Side-chain replacements in a minibinder against 3-oxo-tetronate 4-phosphate decarboxylase

The target is 3-oxo-tetronate 4-phosphate decarboxylase from Mucispirillum: MNYAADICEIGRRMYQRELVASNDGNISIRIDKNKVLITPTLTSKGFMKEEDIIMIDLDGNVIKGSKKPSSEYLLHTTVYKMRDDVNAVVHAHPVTVSAFAITGRAVDMSYMPEAFMSLGLFPVAKYARPGTEALAKSIEPFVKICNGCLLANHGAVSWAKDVYSAYYLMEQLEFYCKTSILAERIGTPNIIPVI

The starting design is a minibinder of 91 residues: GLTPQQLAFTVVLLDLDVDEVEKMSIKEIKEKVEEQKKKTKEEKEKIENSDKSIREKNKNKHLQLTLHFKRLENLAKVLDKVEKEEKEKNQ

Predicted structure:
């Protein structure tokens, strides 16, 4: 297994799919109980090398690596501390998802039952300044009951058992949000019970 | 009790604290749903009863209120079923 290579591949996909711009976004994989591989700060996620990936403990202390870890590592480690079955976290700023986050509008999966079956729910966590302990606290209500959430005026975060699953949640979320907006623009969406 | 999926849907739709909802009876949750249905209907009717310029400016909000009301109706039906199942188990 090469988790650093997986992080780099997901970074390339995120960049190619325009889910991140500039140096934004961050990806992590939990490799054991207390060790996390995470992306560096101030680095384009589309152009990382394996040596750029940093190993930290759950308190953010650097175990291995030469670069500074993501300033948003608390967002990731909070999920790992609350969910033993989660081994990957993906944070991105997809354009359509971010528009929902800026307007405070939760993503409603009632337009497409398959979206609910695969994504679950993505509520909007209360605004908190990026890179702070408050941001990590804002997601806590949702970590045990959802697969991710929107971050008010910021972007979104997803989590899963592995990094491809966490990434697919983010990719599908953006695709669904775009579909939702288009549906509302051309008519009144039909709502289907999802529970 | 609510399934994990029903709990998540209730928490997100009603915009409540998950810990708070976990402590509530099904009856109490239904009361919250009815409170929001009434409030949503009142906001929707306020737009409908406004003059033309206000109605046009708020067309998207009116759509979102209409959809929100429908989601609350669907949750209410689920909660009725859960409550009936709990009463049958206690007999």
């Amino acid at each position: 297994m090469n988790y650093a290579a997986d992080i780099c591949e997901i970074g390339r996909r995120m960049y190619q799919r325009e889910l991140v711009a500039s140096n934004d976004g961050n990806i992590s994989i939990r490799i054991d109980k207390n060790k996390v591989l995470i992306t560096p700060t101030l680095t384009s996620k589309g152009f990382m090398k394996e040596e750029d990936i940093i190993m930290i403990d759950l308190d953010g202390n650097v175990i291995k690596g030469s670069k500074k870890p993501s300033s948003e590592y608390l967002l990731h480690t909070t999920v790992y501390k609350m969910r033993d079955d989660v081994n990957a976290v993906v944070h991105a700023h997809p354009v359509t998802v971010s528009a929902f986050a800026i307007t405070g509008r939760a993503v409603d999966m009632s337009y497409m039952p398959e979206a609910f079956m695969s994504l679950g729910l993505f509520p909007v966590a209360k605004y908190a300044r990026p890179g702070t302990e408050a941001l990590a606290k804002s997601i806590e209500p949702f970590v045990k009951i959802c697969n991710g959430c929107l971050l008010a005026n910021h972007g979104a975060v997803s989590w899963a058992k592995d990094v491809y699953s966490a990434y697919y949640l983010m990719e599908q979320l953006e695709f669904y949000c775009k579909t939702s907006i288009l549906a509302e623009r051309i008519g009144t969406p039909n709502i289907i019970p999802v529970i | 009790g609510l399934t994990p999926q029903q709990l998540a849907f209730t928490v997100v739709l009603l915009d409540l604290d998950v810990d708070e909802v976990e402590k509530m009876s099904i009856k109490e949750i239904k009361e919250k749903v009815e409170e929001q249905k009434k409030k949503t209907k009142e906001e929707k009717e306020k737009i409908e009863n406004s003059d033309k310029s206000i109605r046009e400016k708020n067309k998207n909000k009116h759509l979102q209120l209409t959809l929100h009301f429908k989601r609350l109706e669907n949750l209410a039906k689920v909660l009725d079923k859960v409550e009936k199942e709990e009463k049958e188990k206690n007999q």

The site is made mostly of target loops. On one side, Ala8 and Val12 of binder helix 1 and Val18 of helix 2 cover a nonpolar patch that includes the target's Leu121, Pro123, Pro141 and Ile145. Binder Phe9 lies against Leu121, Val194 and Ile195. On the other side, binder helix 4 follows the target's C-terminal stretch from Thr188 to Ile195, and its Arg71 forms a salt bridge with target Asp108.

All structures and binding effects here come from computation, not from measurement. Each mutant is made from the running best, initially the starting design, and compared with it.

When V11I is introduced, the complex with the target is predicted to be about as tight as before. Val11, in binder helix 1, has no steady contact with the target. Isoleucine reaches target Ile145, but binder Ala8 and Val18 both lose touch with that residue, so the gain and losses may cancel. The replacement is not kept.

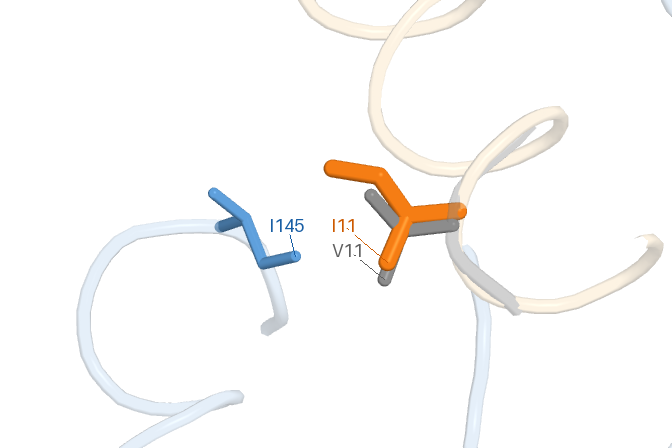
The V11I replacement beside target Ile145, with the old side chain in gray, the new one in orange and the target in blue. Each close-up shows one of several predicted models, with close polar atoms joined by dashes; the discussion ignores those that don't recur across predictions.

Predicted binding after Q5W is essentially unchanged. Gln5 of helix 1 only grazes target Phe116 and Ile195, whereas tryptophan rests against both and adds Gly120 and Leu121. The contacts do not explain why this extra packing brings no benefit. Gln5 stays.

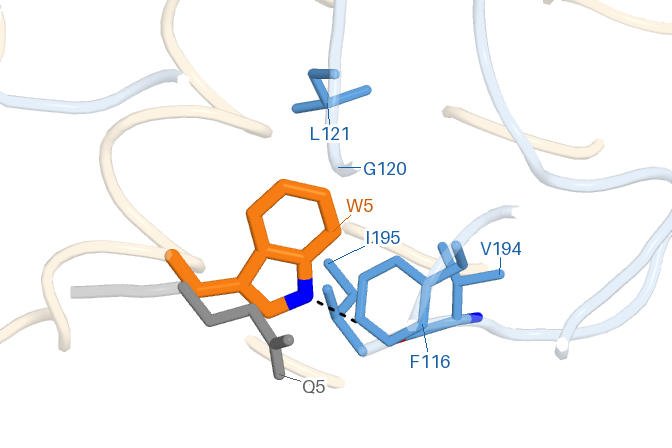
Q5W with target Phe116, Gly120, Leu121, Val194 and Ile195.

If A8N is made, the binder is expected to bind about equally well. Asparagine keeps alanine's contact with target Ile145 and adds a hydrogen bond to its backbone, while binder Val18 loses target Pro141. An amide must give up bonds to water to make one at an interface, which may leave little net gain. The running best remains the starting design.

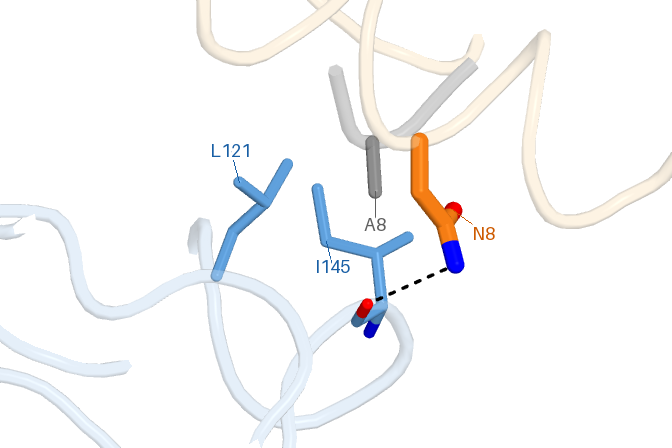
A8N next to target Leu121 and Ile145.

Here is what V18I does to this binder: it leaves computed affinity about where it was. Valine and isoleucine at this helix 2 position both lie against target Pro141 and Ile145. The extra carbon fits but finds no new partner, and Val18 is retained.

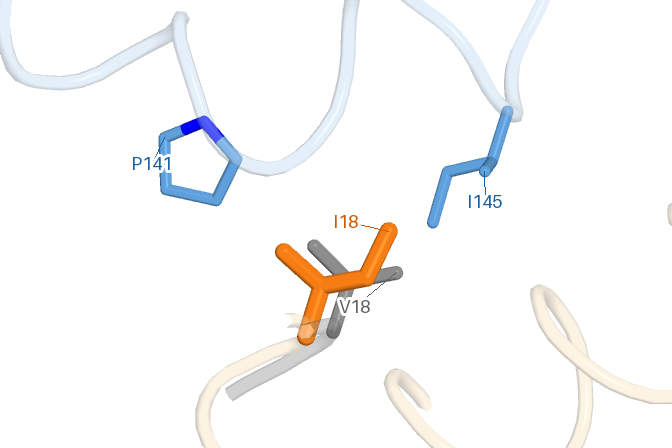
V18I with target Pro141 and Ile145.

When V12F is introduced, the modelled complex is weaker. Val12 of helix 1 sits on target Leu121 and Pro123. Phenylalanine keeps Leu121 but trades Pro123 for Ala106 and Asp108. The rigid ring probably cannot fit where valine does, and it ends up beside a carboxylate, a poor partner for a nonpolar group. The mutant is set aside.

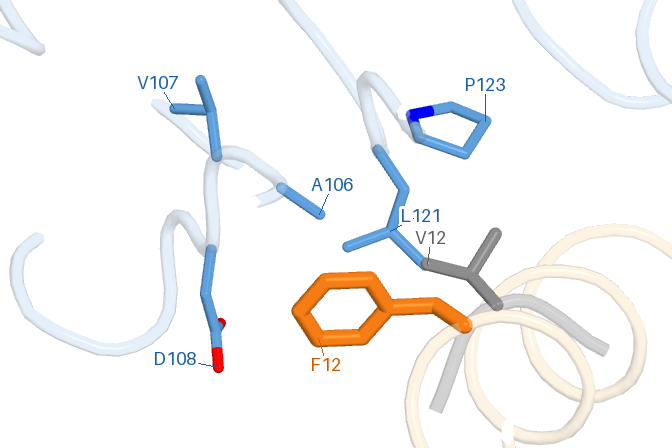
V12F among target Ala106, Val107, Asp108, Leu121 and Pro123.

Binding after V12M is predicted to be much the same. Methionine preserves both of valine's contacts and adds target Phe122. Elsewhere, binder Pro4 and Leu7 meet target Ile145, and binder Asp17 pairs with target Lys126. A flexible chain seems to fit where the ring does not, although the added contacts yield no clear advantage. Val12 stays.

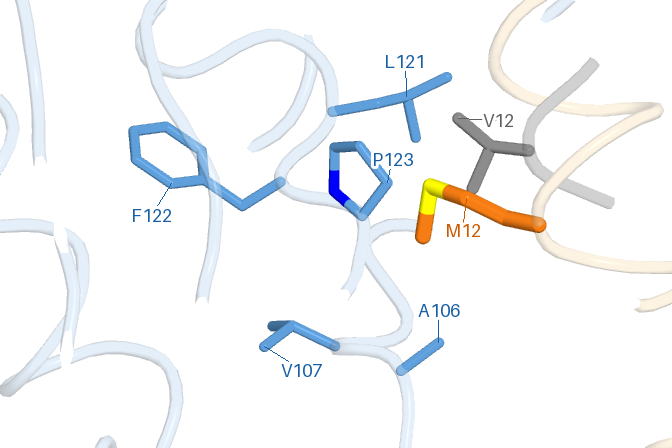
V12M among target Ala106, Val107, Leu121, Phe122 and Pro123.

If I54S is made, the binder is predicted to hold the target about as well as before. Neither isoleucine nor serine at this helix 4 position makes a steady target contact, which probably explains why so different a side chain matters so little. The replacement is not carried forward.

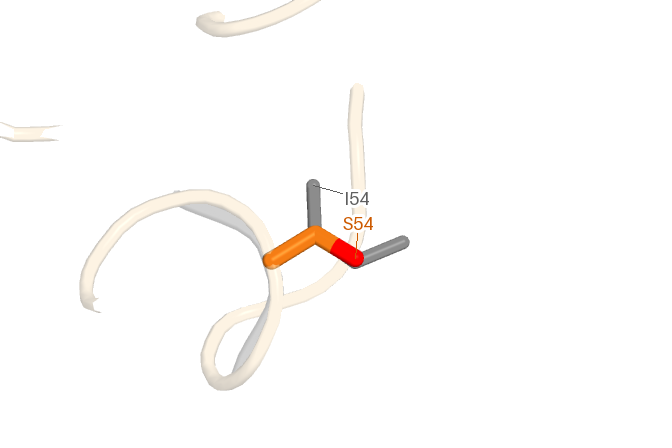
I54S, with no target residue close enough to be drawn.

The effect of A8L is to raise predicted affinity. Alanine touches only target Ile145, while leucine reaches Leu121, Pro123, Phe142, Ile145 and Cys146. Binder Leu67 loses its contact with target Tyr111. The likely source of the gain is that leucine fills a hydrophobic hollow, one that alanine is too short to fill and the similarly sized asparagine too polar to suit. The A8L mutant becomes the running best.

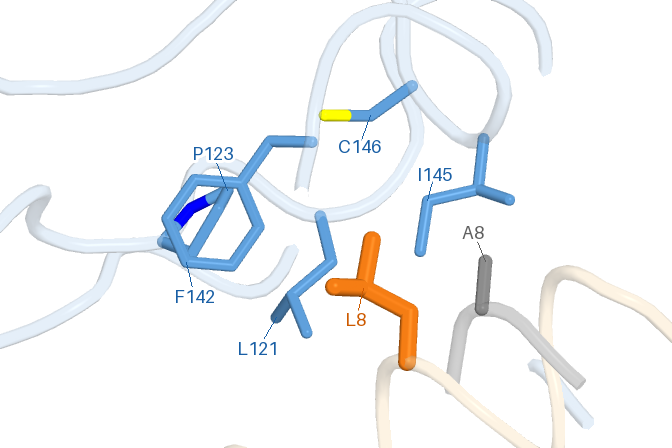
A8L with target Leu121, Pro123, Phe142, Ile145 and Cys146.

When L67F is introduced, the predicted complex is far weaker. Leu67 of helix 4 rests on target Pro189 and Ile191. Phenylalanine keeps both and adds Tyr111, and binder Asn74 gains target Pro193. However, binder Leu63 comes away from target Thr188, and binder Arg71 from Ile191. The ring may disturb how its neighbors on the helix sit against the target. Leu67 is retained.

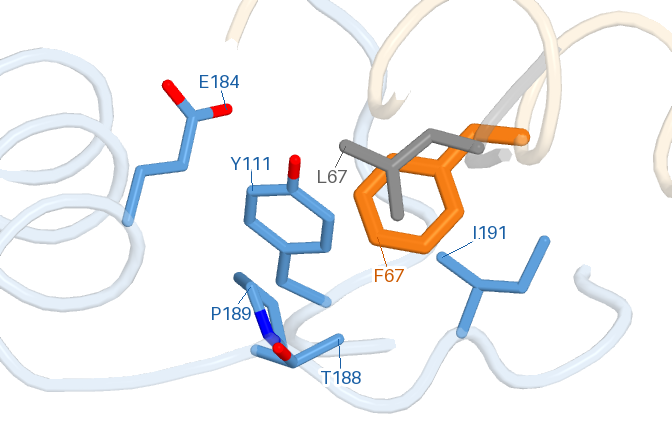
L67F with target Tyr111, Glu184, Thr188, Pro189 and Ile191.

Predicted binding after R71M is greatly reduced. Arg71 of helix 4 both pairs with target Asp108 and lies against Ile191. Methionine offers a long nonpolar chain but no charge, so loss of the salt bridge is a plausible cause. The mutant cannot be placed reliably on the target, which leaves its contacts unknown. Arg71 stays.

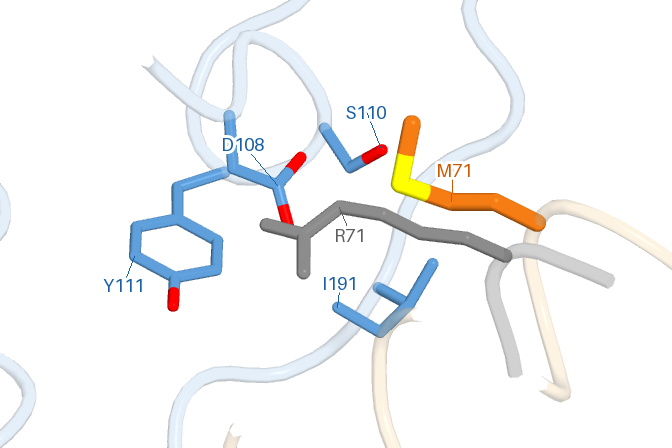
R71M with target Asp108, Ser110, Tyr111 and Ile191.

If Q64I is made, the binder is expected to bind far worse. Gln64, also in helix 4, forms a hydrogen bond with target Glu184, which an isoleucine side chain cannot do. This polar link may help position the helix, but the modelled arrangement of the mutant is too uncertain to show what isoleucine does instead. The running best still carries A8L alone.

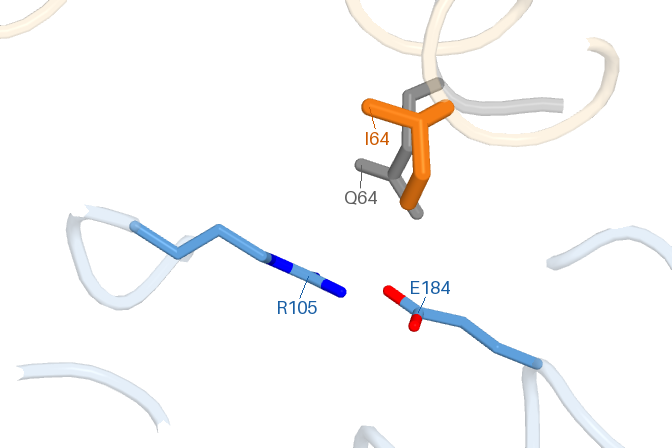
Q64I near target Arg105 and Glu184.

Here is what V12S does: it lowers computed affinity. In the running best, Val12 contacts target Ala106 and Pro123. Serine merely brushes Ala106, and binder Leu8 loses Pro123 as well. Taken with the phenylalanine and methionine mutants, this suggests that position 12 needs a nonpolar side chain shaped to stay on Pro123. Valine is kept.

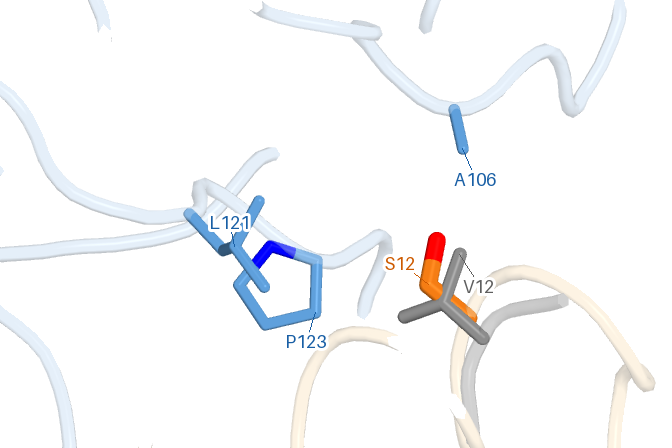
V12S with target Ala106, Leu121 and Pro123.

When D17E is introduced, the complex is predicted to be tighter. Asp17, in the loop between binder helices 1 and 2, hardly reaches target Lys126. Glutamate carries the same charge one carbon farther out and forms a salt bridge with it, so the added reach probably accounts for the gain. Binder Phe9 also comes against target Asp108, while binder Lys70 loses Ile191. The running best is now A8L+D17E.

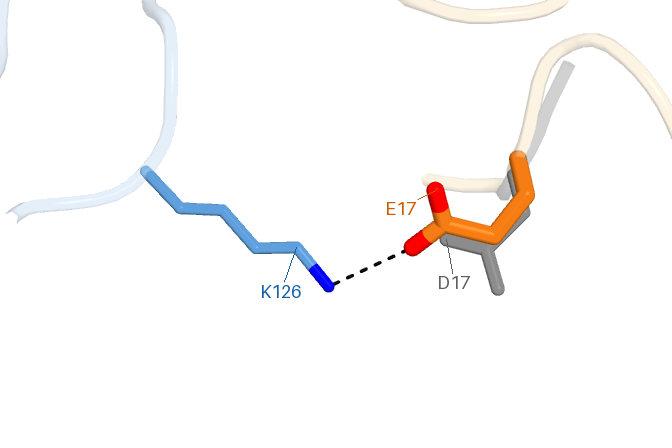
D17E beside target Lys126.

Binding after L8A, which restores the original alanine, is predicted to be reduced. The side chain withdraws from target Leu121, Pro123, Phe142 and Cys146 and keeps only Ile145. Binder Leu7 gains Ile145, and binder Phe9 loses Asp108. The reversal indicates that leucine still matters with Glu17 present, and Leu8 stays.

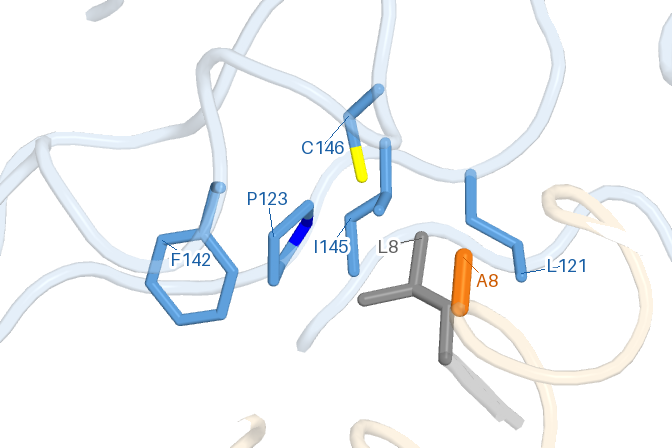
L8A with target Leu121, Pro123, Phe142, Ile145 and Cys146.

If F9R is made, the binder is expected to bind better. Phe9 of helix 1 touches target Asp108, Leu121, Val194 and Ile195. Arginine gives up the last two, keeps Leu121 and forms a salt bridge with Asp108. Elsewhere, binder Leu7 gains target Ile145 and binder Asn74 gains Pro193, while binder Gln5 loses Phe116 and binder Val78 loses Ile195. Arginine's hydrocarbon stem and charged tip seem to suit a spot between a leucine and an aspartate better than a ring does. The replacement is kept.

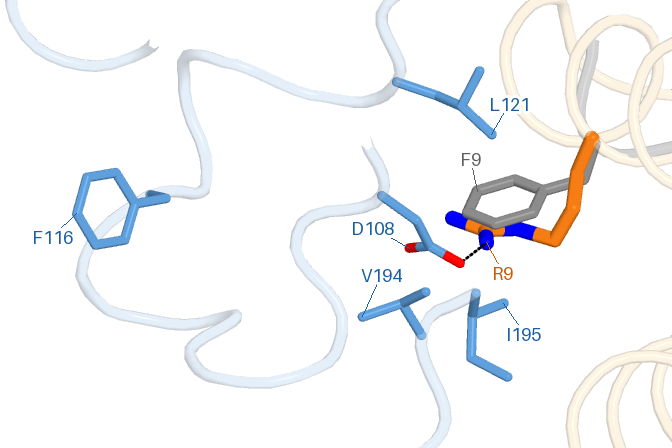
F9R with target Asp108, Phe116, Leu121, Val194 and Ile195.

The best design overall is A8L+F9R+D17E, which has a confidently modelled interface and is predicted to bind far better than the start: GLTPQQLLRTVVLLDLEVDEVEKMSIKEIKEKVEEQKKKTKEEKEKIENSDKSIREKNKNKHLQLTLHFKRLENLAKVLDKVEKEEKEKNQ

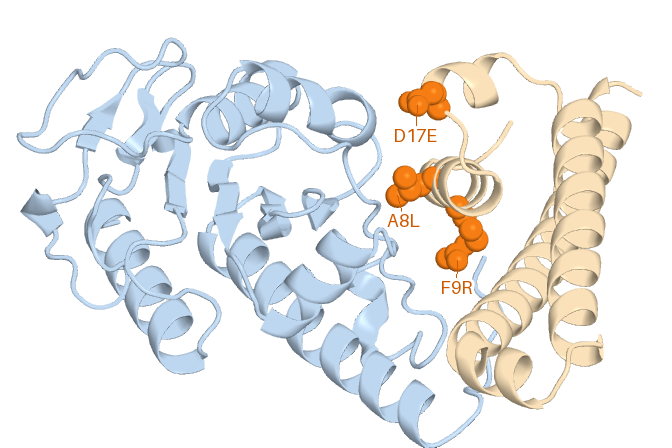
The whole final complex, with the target in pale blue, the binder in pale orange and the side chains of A8L+F9R+D17E as orange spheres.

Against this target, the predictions favor a nonpolar center on binder helix 1. Position 8 does best, among the residues tried, with a leucine that reaches target Leu121, Pro123, Phe142, Ile145 and Cys146. Position 12 takes valine or methionine against Pro123. Around that center, the predictions favor charged side chains long enough to meet their partners: glutamate at 17 for target Lys126, and arginine at both 9 and 71 for target Asp108. On helix 4 they also favor keeping Gln64 bonded to target Glu184 and Leu67 against Pro189 and Ile191.

The predictions argue against phenylalanine at binder position 12 or 67, serine at 12, alanine at 8, and nonpolar replacements that remove the polar links at 64 or 71. The larger side chains tried at 5, 11 and 18 bring no predicted gain, nor does serine at 54, away from the interface. Extra contact alone is not enough here, and the modelled gains come where a side chain's length and chemistry both match the target surface it faces.